# Shaping a minibinder against YtxJ

The target is the bacillithiol system protein YtxJ from Gemmatimonadaceae: MQQLTSADDYDTLRELPLVLVYKHSSRCPISLIAYQEVAQLEEHHPDIPVFLVDVIDSRPVSRHVANETGVVHHSPQLILLVRGEPVWAVSHFDVRADELGGRLEALVG

The starting binder has 71 residues and three helices: NEEFREEYEDLTEEEAEEFLKYWIMLYFRAKRELKRHENSEQAELWREAFEEVKSKLRFFSAALEELEEAQ

Predicted starting complex, target first:
């Protein structure tokens, strides 16, 4: 997954048909658990781009995502955007590759 | 923790209350997850995750108390 470090990159990339935005804290054990799930999800669905936002090192981008989507900030958090609109968001221990993979397949199916 | 303050700065009293309620619920979820993974090769990571949840809970509790005292 590729990291976003500017609001301009987020504004450009959110317009794609399907985008996953993953908010991550690199020093947080909860985020480390969620990262493994997101990496597995990316491996099984390589045609859906996943963009990582470090919520500490790129806090302005993280706040920008929350403001633009209206999704209450959490980290870790995975947000599905469809043409820039948030369709769902999951946080912390709800970030589960097998369950989310099924939701992605249902959407594109 | 200074990183928590940076992540959650400018909280209103209402926001702090909502986050505290959320993190109380997450405390019990994390406790269940720790037990579920106690015999896995990642058991230590899950213990660290539970400690992080407790730390966040203390942070939001202190933040709410400070905001209430400022009133």
């Amino acid at each position: 997954m590729q990291q976003l470090t500017s609001a301009d990159d987020y504004d450009t990339l959110r317009e794609l048909p399907l985008v996953l935005v993953y908010k991550h804290s690199s020093r947080c054990p909860i985020s480390l658990i969620a990262y493994q799930e997101v990496a597995q999800l990316e491996e099984h669905h390589p045609d859906i781009p996943v963009f990582l936002v470090d919520v500490i090192d790129s806090r302005p981008v993280s706040r920008h995502v929350a403001n633009e989507t209206g999704v209450v900030h959490h980290s870790p958090q995975l947000i599905l955007l469809v043409r820039g609109e948030p369709v769902w968001a999951v946080s912390h221990f709800d970030v589960r590759a097998d369950e989310l993979g099924g939701r992605l397949e249902a959407l594109v199916g | 923790n200074e990183e928590f303050r940076e992540e959650y700065e400018d909280l209103t009293e209402e926001e702090a209350e909502e986050f505290l309620k959320y993190w109380i619920m997450l405390y019990f979820r994390a406790k269940r997850e720790l037990k579920r993974h106690e015999n896995s090769e990642q058991a230590e990571l899950w213990r660290e995750a539970f400690e992080e949840v407790k730390s966040k809970l203390r942070f939001f509790s202190a933040a709410l108390e400070e905001l209430e005292e400022a009133q």

The site on the target includes a helical patch (P29, I30, L32, I33), a loop bearing V72, H73, H74 and S75, and a stretch containing H92 and F93. Target R27, R59, D94 and R96 supply charges.

All structures here are computed, as is every verdict on whether binding rises, falls or holds. Each step alters the template, meaning the best design so far.

## Step 1: Y8M, L26Q, L45V

How do Y8M, L26Q and L45V together rate as a change to binding? Very harmful, by prediction. In the template, binder Y8 rests on target H73, L26 on H92 and F93, and L45 on P29, L32 and I33. The variant has no reliable pose. Losing a ring, adding polarity and shortening a hydrophobic side chain could each contribute.

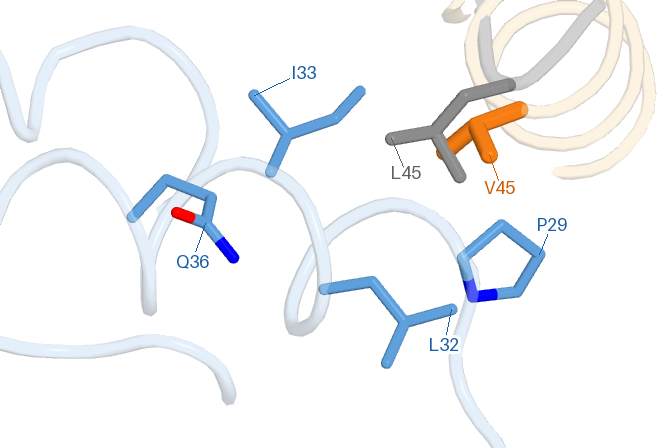
Binder L45V beside target P29, L32 and I33, with the old side chain gray, the new one orange and target residues blue. Throughout, dashed lines are the polar contacts of just the one model drawn; the text goes by what most predictions agree on, which may be fewer bonds.

## Step 2: E3W, E7L, E48W

What is the net effect of E3W, E7L and E48W? A predicted loss in binding. Binder W3 trades a salt bridge with target R27 for contact with I56. Binder L7 lies against target R59 and cannot make glutamate's hydrogen bonds to H73 and S75. Binder W48 adds contact with target L32, but the extra hydrophobic surface apparently does not repay the lost polar bonds.

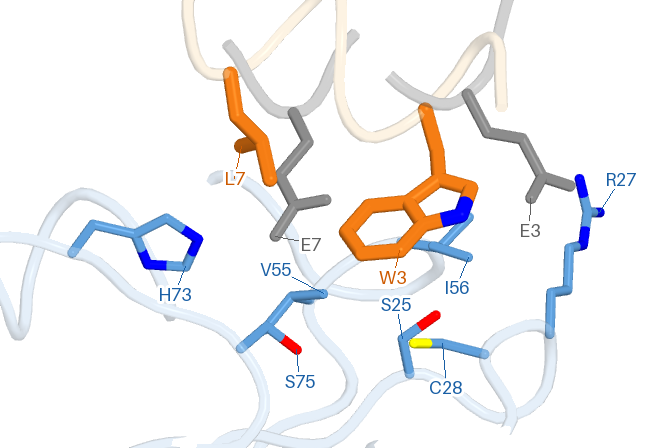
Binder E7L and E3W near target R27, I56, H73 and S75.

## Step 3: E6P, Y8E, E9Q

Before E6P, Y8E and E9Q go on the order sheet, do they hurt binding? Yes, it is predicted to suffer badly. Binder P6 meets target H73 in place of a backbone hydrogen bond to R59. Binder E8 lacks the tyrosine's contact with H73, and neutral Q9 loses the salt bridge to R59. Unchanged binder E7 also loses its bond to target S75, suggesting that this whole stretch shifts.

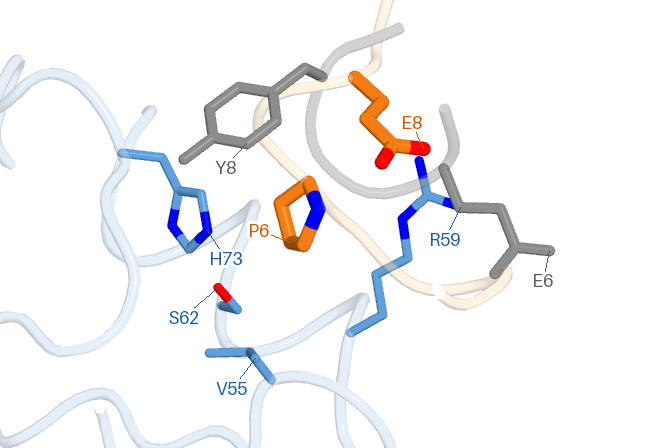
Binder E6P and Y8E near target R59 and H73, with the old binder laid onto the new pose.

## Step 4: E3D, F19Y, W46Y

Do E3D, F19Y and W46Y reduce affinity? No, computed affinity increases. Binder Y19 still sits against target V72 and H74, and now hydrogen-bonds to the backbone of H73. Binder Y46 retains contact with target I33 and F93, while D3 loses the salt bridge to R27. The new hydroxyl at 19 is a plausible source of the gain, though it is not tested alone. This variant becomes the template.

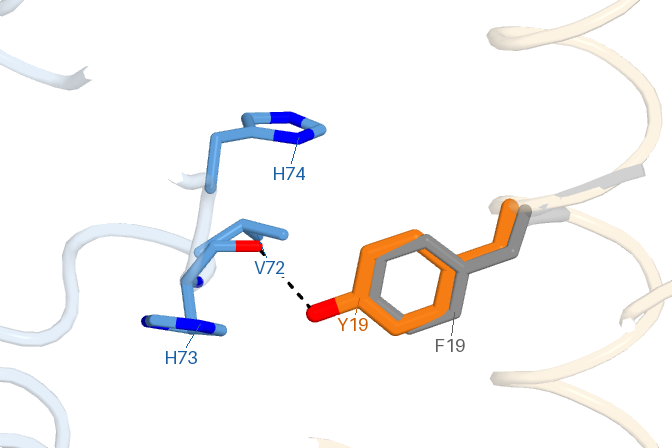
Binder F19Y beside target V72, H73 and H74.

## Step 5: E33D

Should E33D be considered a downgrade? Yes, a large one in the prediction. Binder E33 lies against target F93 and pairs with R96. Aspartate, one carbon shorter, only grazes F93 and loses the salt bridge, while binder Y46 also leaves F93. Since the charge is unchanged, reach seems to matter here.

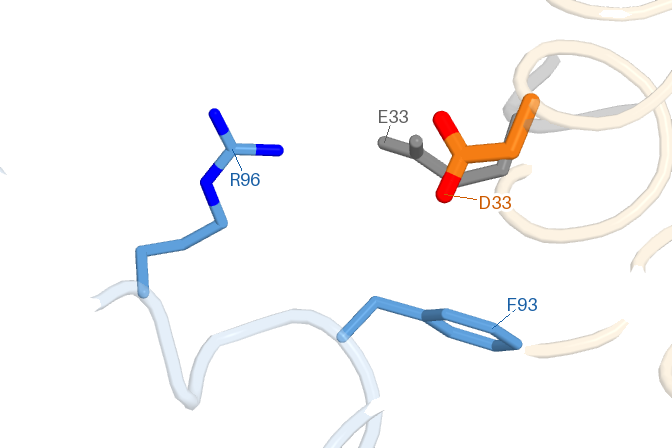
Binder E33D beside target F93 and R96.

## Step 6: E7Q, A49M, E52S

How do E7Q, A49M and E52S rate? Strongly harmful, most likely, and no dependable pose emerges. Binder Q7 removes the charge from a side chain that bonds to target H73 and S75. Methionine may crowd the spot where binder A49 meets target P29 and I30, and serine may be too short to cover C28 and P29 as binder E52 does.

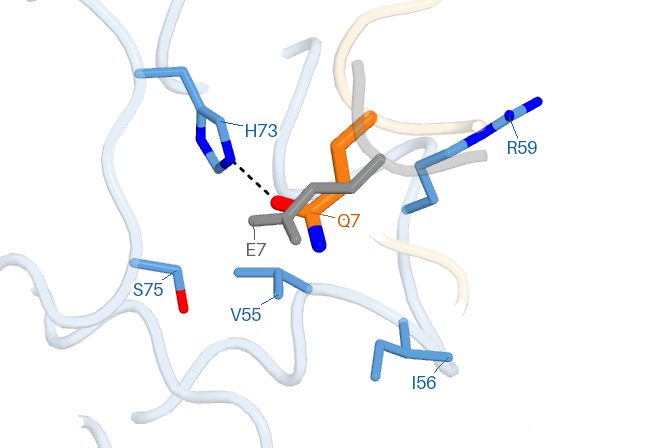
Binder E7Q among target V55, H73 and S75.

## Step 7: E7K, E9S, E52R

What is the net effect of E7K, E9S and E52R? A large predicted loss, with no credible placement on the target. Binder E7 normally bonds to target H73 and S75, E9 pairs with R59, and E52 lies on C28 and P29. Replacing these acids, partly with bases, may suit a surface bearing R27 and R59 poorly.

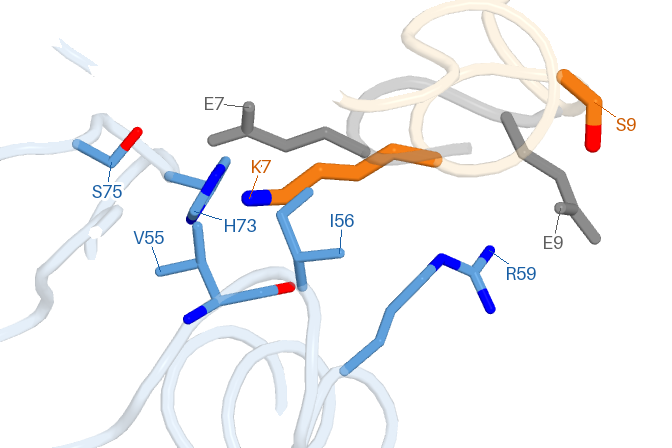
Binder E7K and E9S near target R59, H73 and S75, with the variant laid onto the earlier design's pose.

## Step 8: Y8H, L26F, A30L

Would ordering Y8H, L26F and A30L mean weaker binding? Yes, much weaker by prediction, and the pose is uncertain. Binder H8 puts a smaller ring where tyrosine meets target H73. Binder L26 and A30 already touch target F93, so enlarging both may overfill that space.

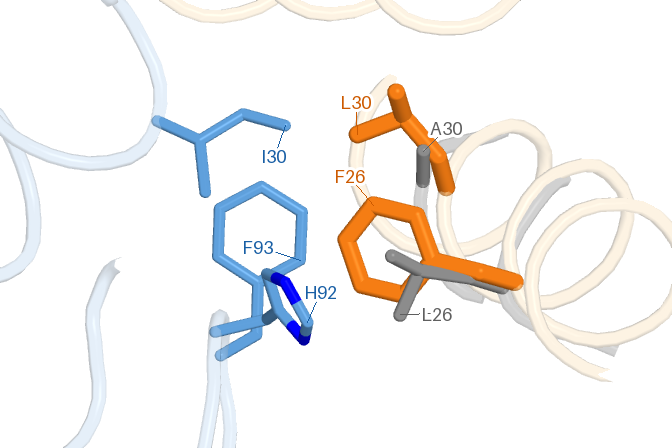
Binder L26F and A30L near target I30, H92 and F93.

## Step 9: E6M, W23L, E52R

Do E6M, W23L and E52R reduce affinity? Yes, computed affinity falls sharply, and the complex cannot be modelled reliably. Binder E6 bonds to target R59 through its backbone, which methionine could in principle also do. Likelier causes are the loss of binder W23's broad ring against target I30 and H92, or the charge reversal beside C28 and P29.

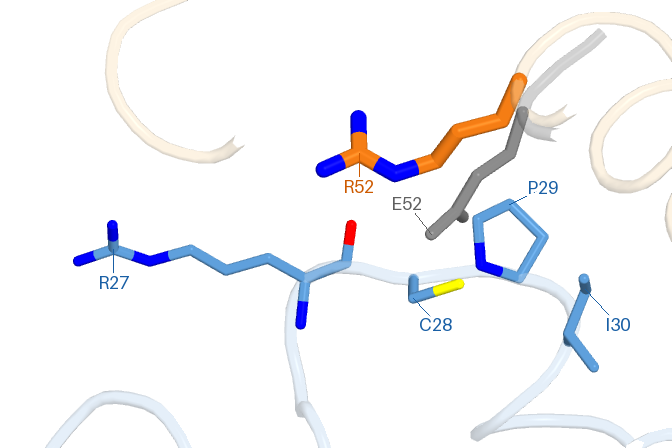
Binder E52R near target R27, C28, P29 and I30.

## Step 10: L26A, R29E, A30S

Is the L26A, R29E, A30S variant a downgrade? Yes, a steep predicted one. Binder A26 no longer reaches target H92 or F93, though S30 still touches F93. Binder R29 makes a salt bridge to target D94 and a hydrogen bond to the F93 backbone. Glutamate loses both and sets a negative charge beside D94, which probably outweighs removing the positive charge near R96.

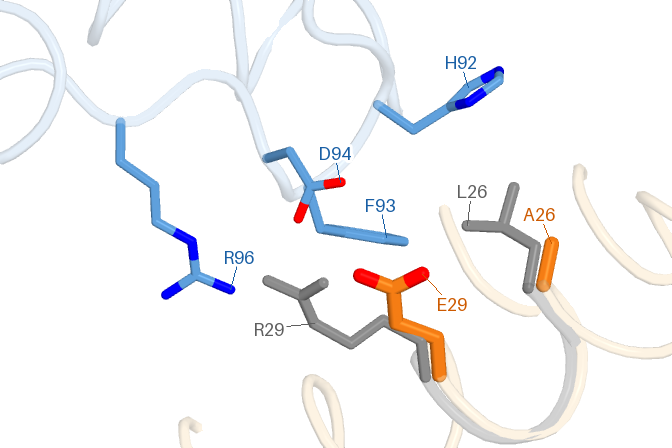
Binder R29E and L26A near target H92, F93, D94 and R96.

## Step 11: E6R, E48A, E69A

How do E6R, E48A and E69A rate? Beneficial, most likely. Binder R6 preserves the backbone bond to target R59, A48 still touches P29, and position 69 stays off the interface. Binder E52 gains a hydrogen bond to the target's I30 backbone, and V53 gains contact with I30 as W23 loses it. Shedding nearby negative charge may help E52 settle, but no single change can be credited. This variant becomes the template.

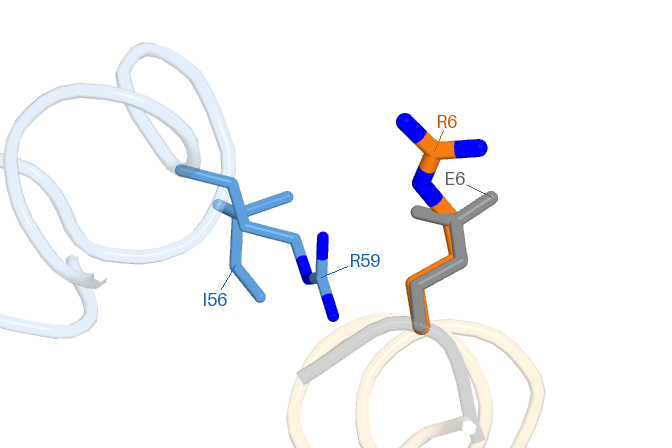
Binder E6R beside target I56 and R59.

## Step 12: E7L, A49G, E52T

What is the net effect of E7L, A49G and E52T? A heavy predicted loss, without a trustworthy pose. Binder L7 cannot hydrogen-bond to target H73 or S75. Glycine at binder 49 removes the methyl against target P29 and I30 and may loosen the helix, while T52 is probably too short to reach the I30 backbone.

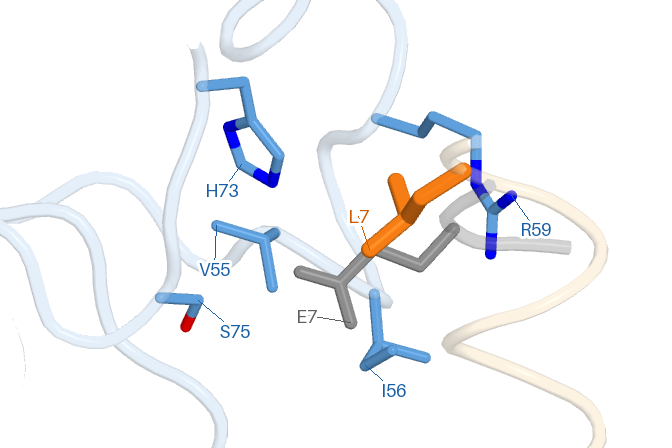
Binder E7L among target V55, H73 and S75.

## Step 13: Y19D

Before Y19D is ordered, does it hurt binding? Yes, severely, according to the prediction. Binder Y19 covers target V72 and H74 and bonds to the H73 backbone, whereas aspartate merely brushes H74. Binder D3 and D10 gain salt bridges to target R27 and R59, yet these apparently cannot replace the aromatic side chain.

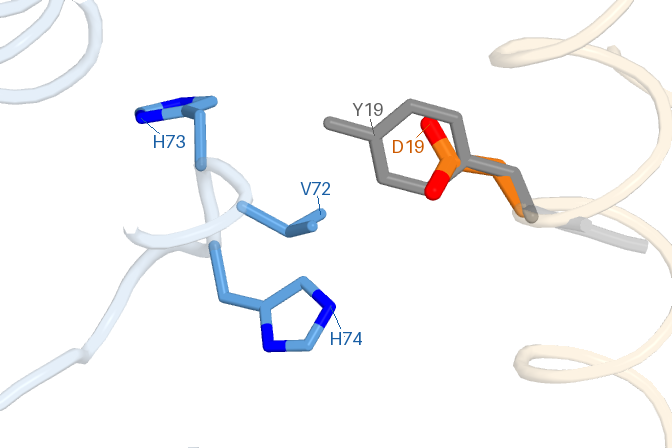
Binder Y19D beside target V72, H73 and H74.

## Step 14: E33K, Y46I, E52R

Do E33K, Y46I and E52R reduce affinity? Yes, it is expected to drop steeply, and no clear pose is found. Binder K33 brings positive charge to the target's F93 and R96 region, and I46 removes a ring that spans target I33 and F93. Binder R52 replaces an acid well suited to accepting a hydrogen bond from the target's I30 backbone.

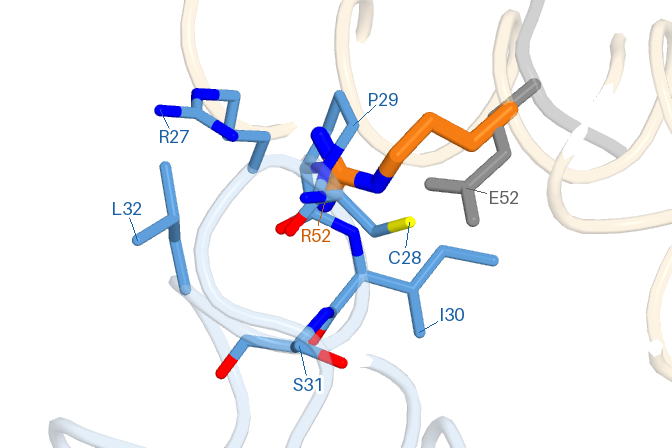
Binder E52R near target C28, P29 and I30, with the variant laid onto the earlier design's pose.

## Step 15: E9A, Y22F, K56P

Is the E9A, Y22F, K56P variant a downgrade? Yes, a major one by prediction, with its placement unresolved. Binder A9 cannot pair with target R59, and F22 lacks the hydroxyl that bonds to H92. Binder K56 only skims target S75, but proline there may disrupt the third helix.

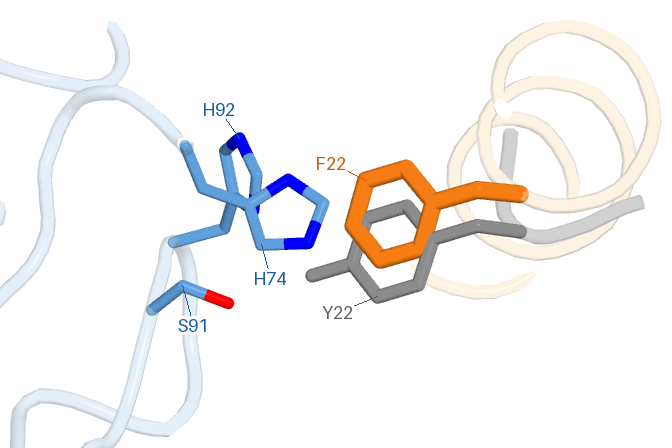
Binder Y22F beside target H74, S91 and H92.

## Step 16: F28P

How does F28P rate? Highly beneficial, by prediction. Neither side chain at binder 28, in the second helix, makes steady contact with the target, so direct contacts do not explain the gain. Elsewhere, binder D3 pairs with target R27, W23 regains I30 and A49 reaches F93, while Y46 leaves F93 and V53 leaves I30. Proline may bend the helix and adjust the fit. The change is kept.

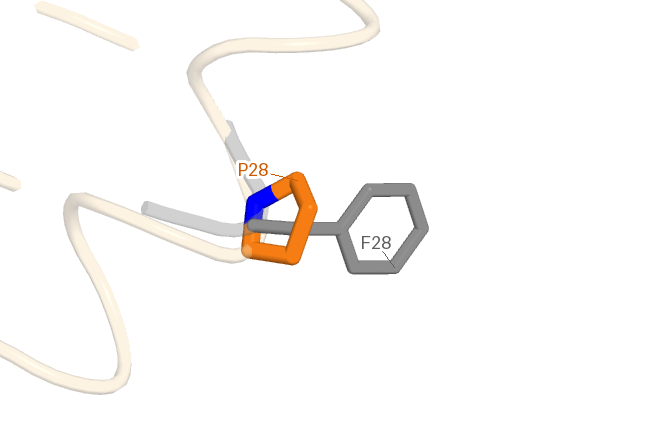
Binder F28P, with no target residue close enough to be drawn.

## What this target wants

The best design carries E3D, E6R, F19Y, F28P, W46Y, E48A and E69A, and is predicted to bind far better than the starting one: NEDFRREYEDLTEEEAEEYLKYWIMLYPRAKRELKRHENSEQAELYRAAFEEVKSKLRFFSAALEELEAAQ

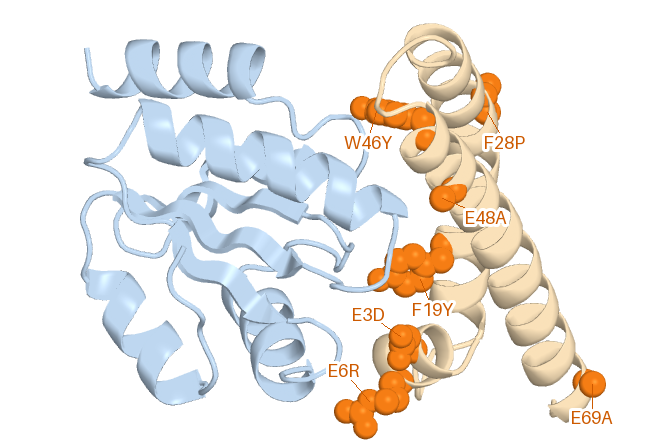
The final complex, with the target pale blue, the binder pale orange and the side chains that differ from the start as orange spheres.

The predictions favor an aromatic side chain at binder 19, with tyrosine covering target V72 and H74 and bonding to the H73 backbone. At binder 33 they favor glutamate, long enough to reach target F93 and R96. Aspartate is disfavored at both. Proline is favored at binder 28, probably for its effect on shape.

The remaining preferences are less certain because they come from grouped changes. The favored designs keep binder Y8 on target H73, Y22 and W23 on H92, L26 and a small A30 on F93, and L45, Y46 and a small A49 on the helical patch. Their polar anchors are binder E7 to target H73 and S75, E9 to R59, R29 to D94, and E52 to the I30 backbone.

The predictions argue against reversing those charges, trading the polar anchors for hydrophobic side chains, trimming the residues that cover the target, or enlarging the alanines at binder 30 and 49.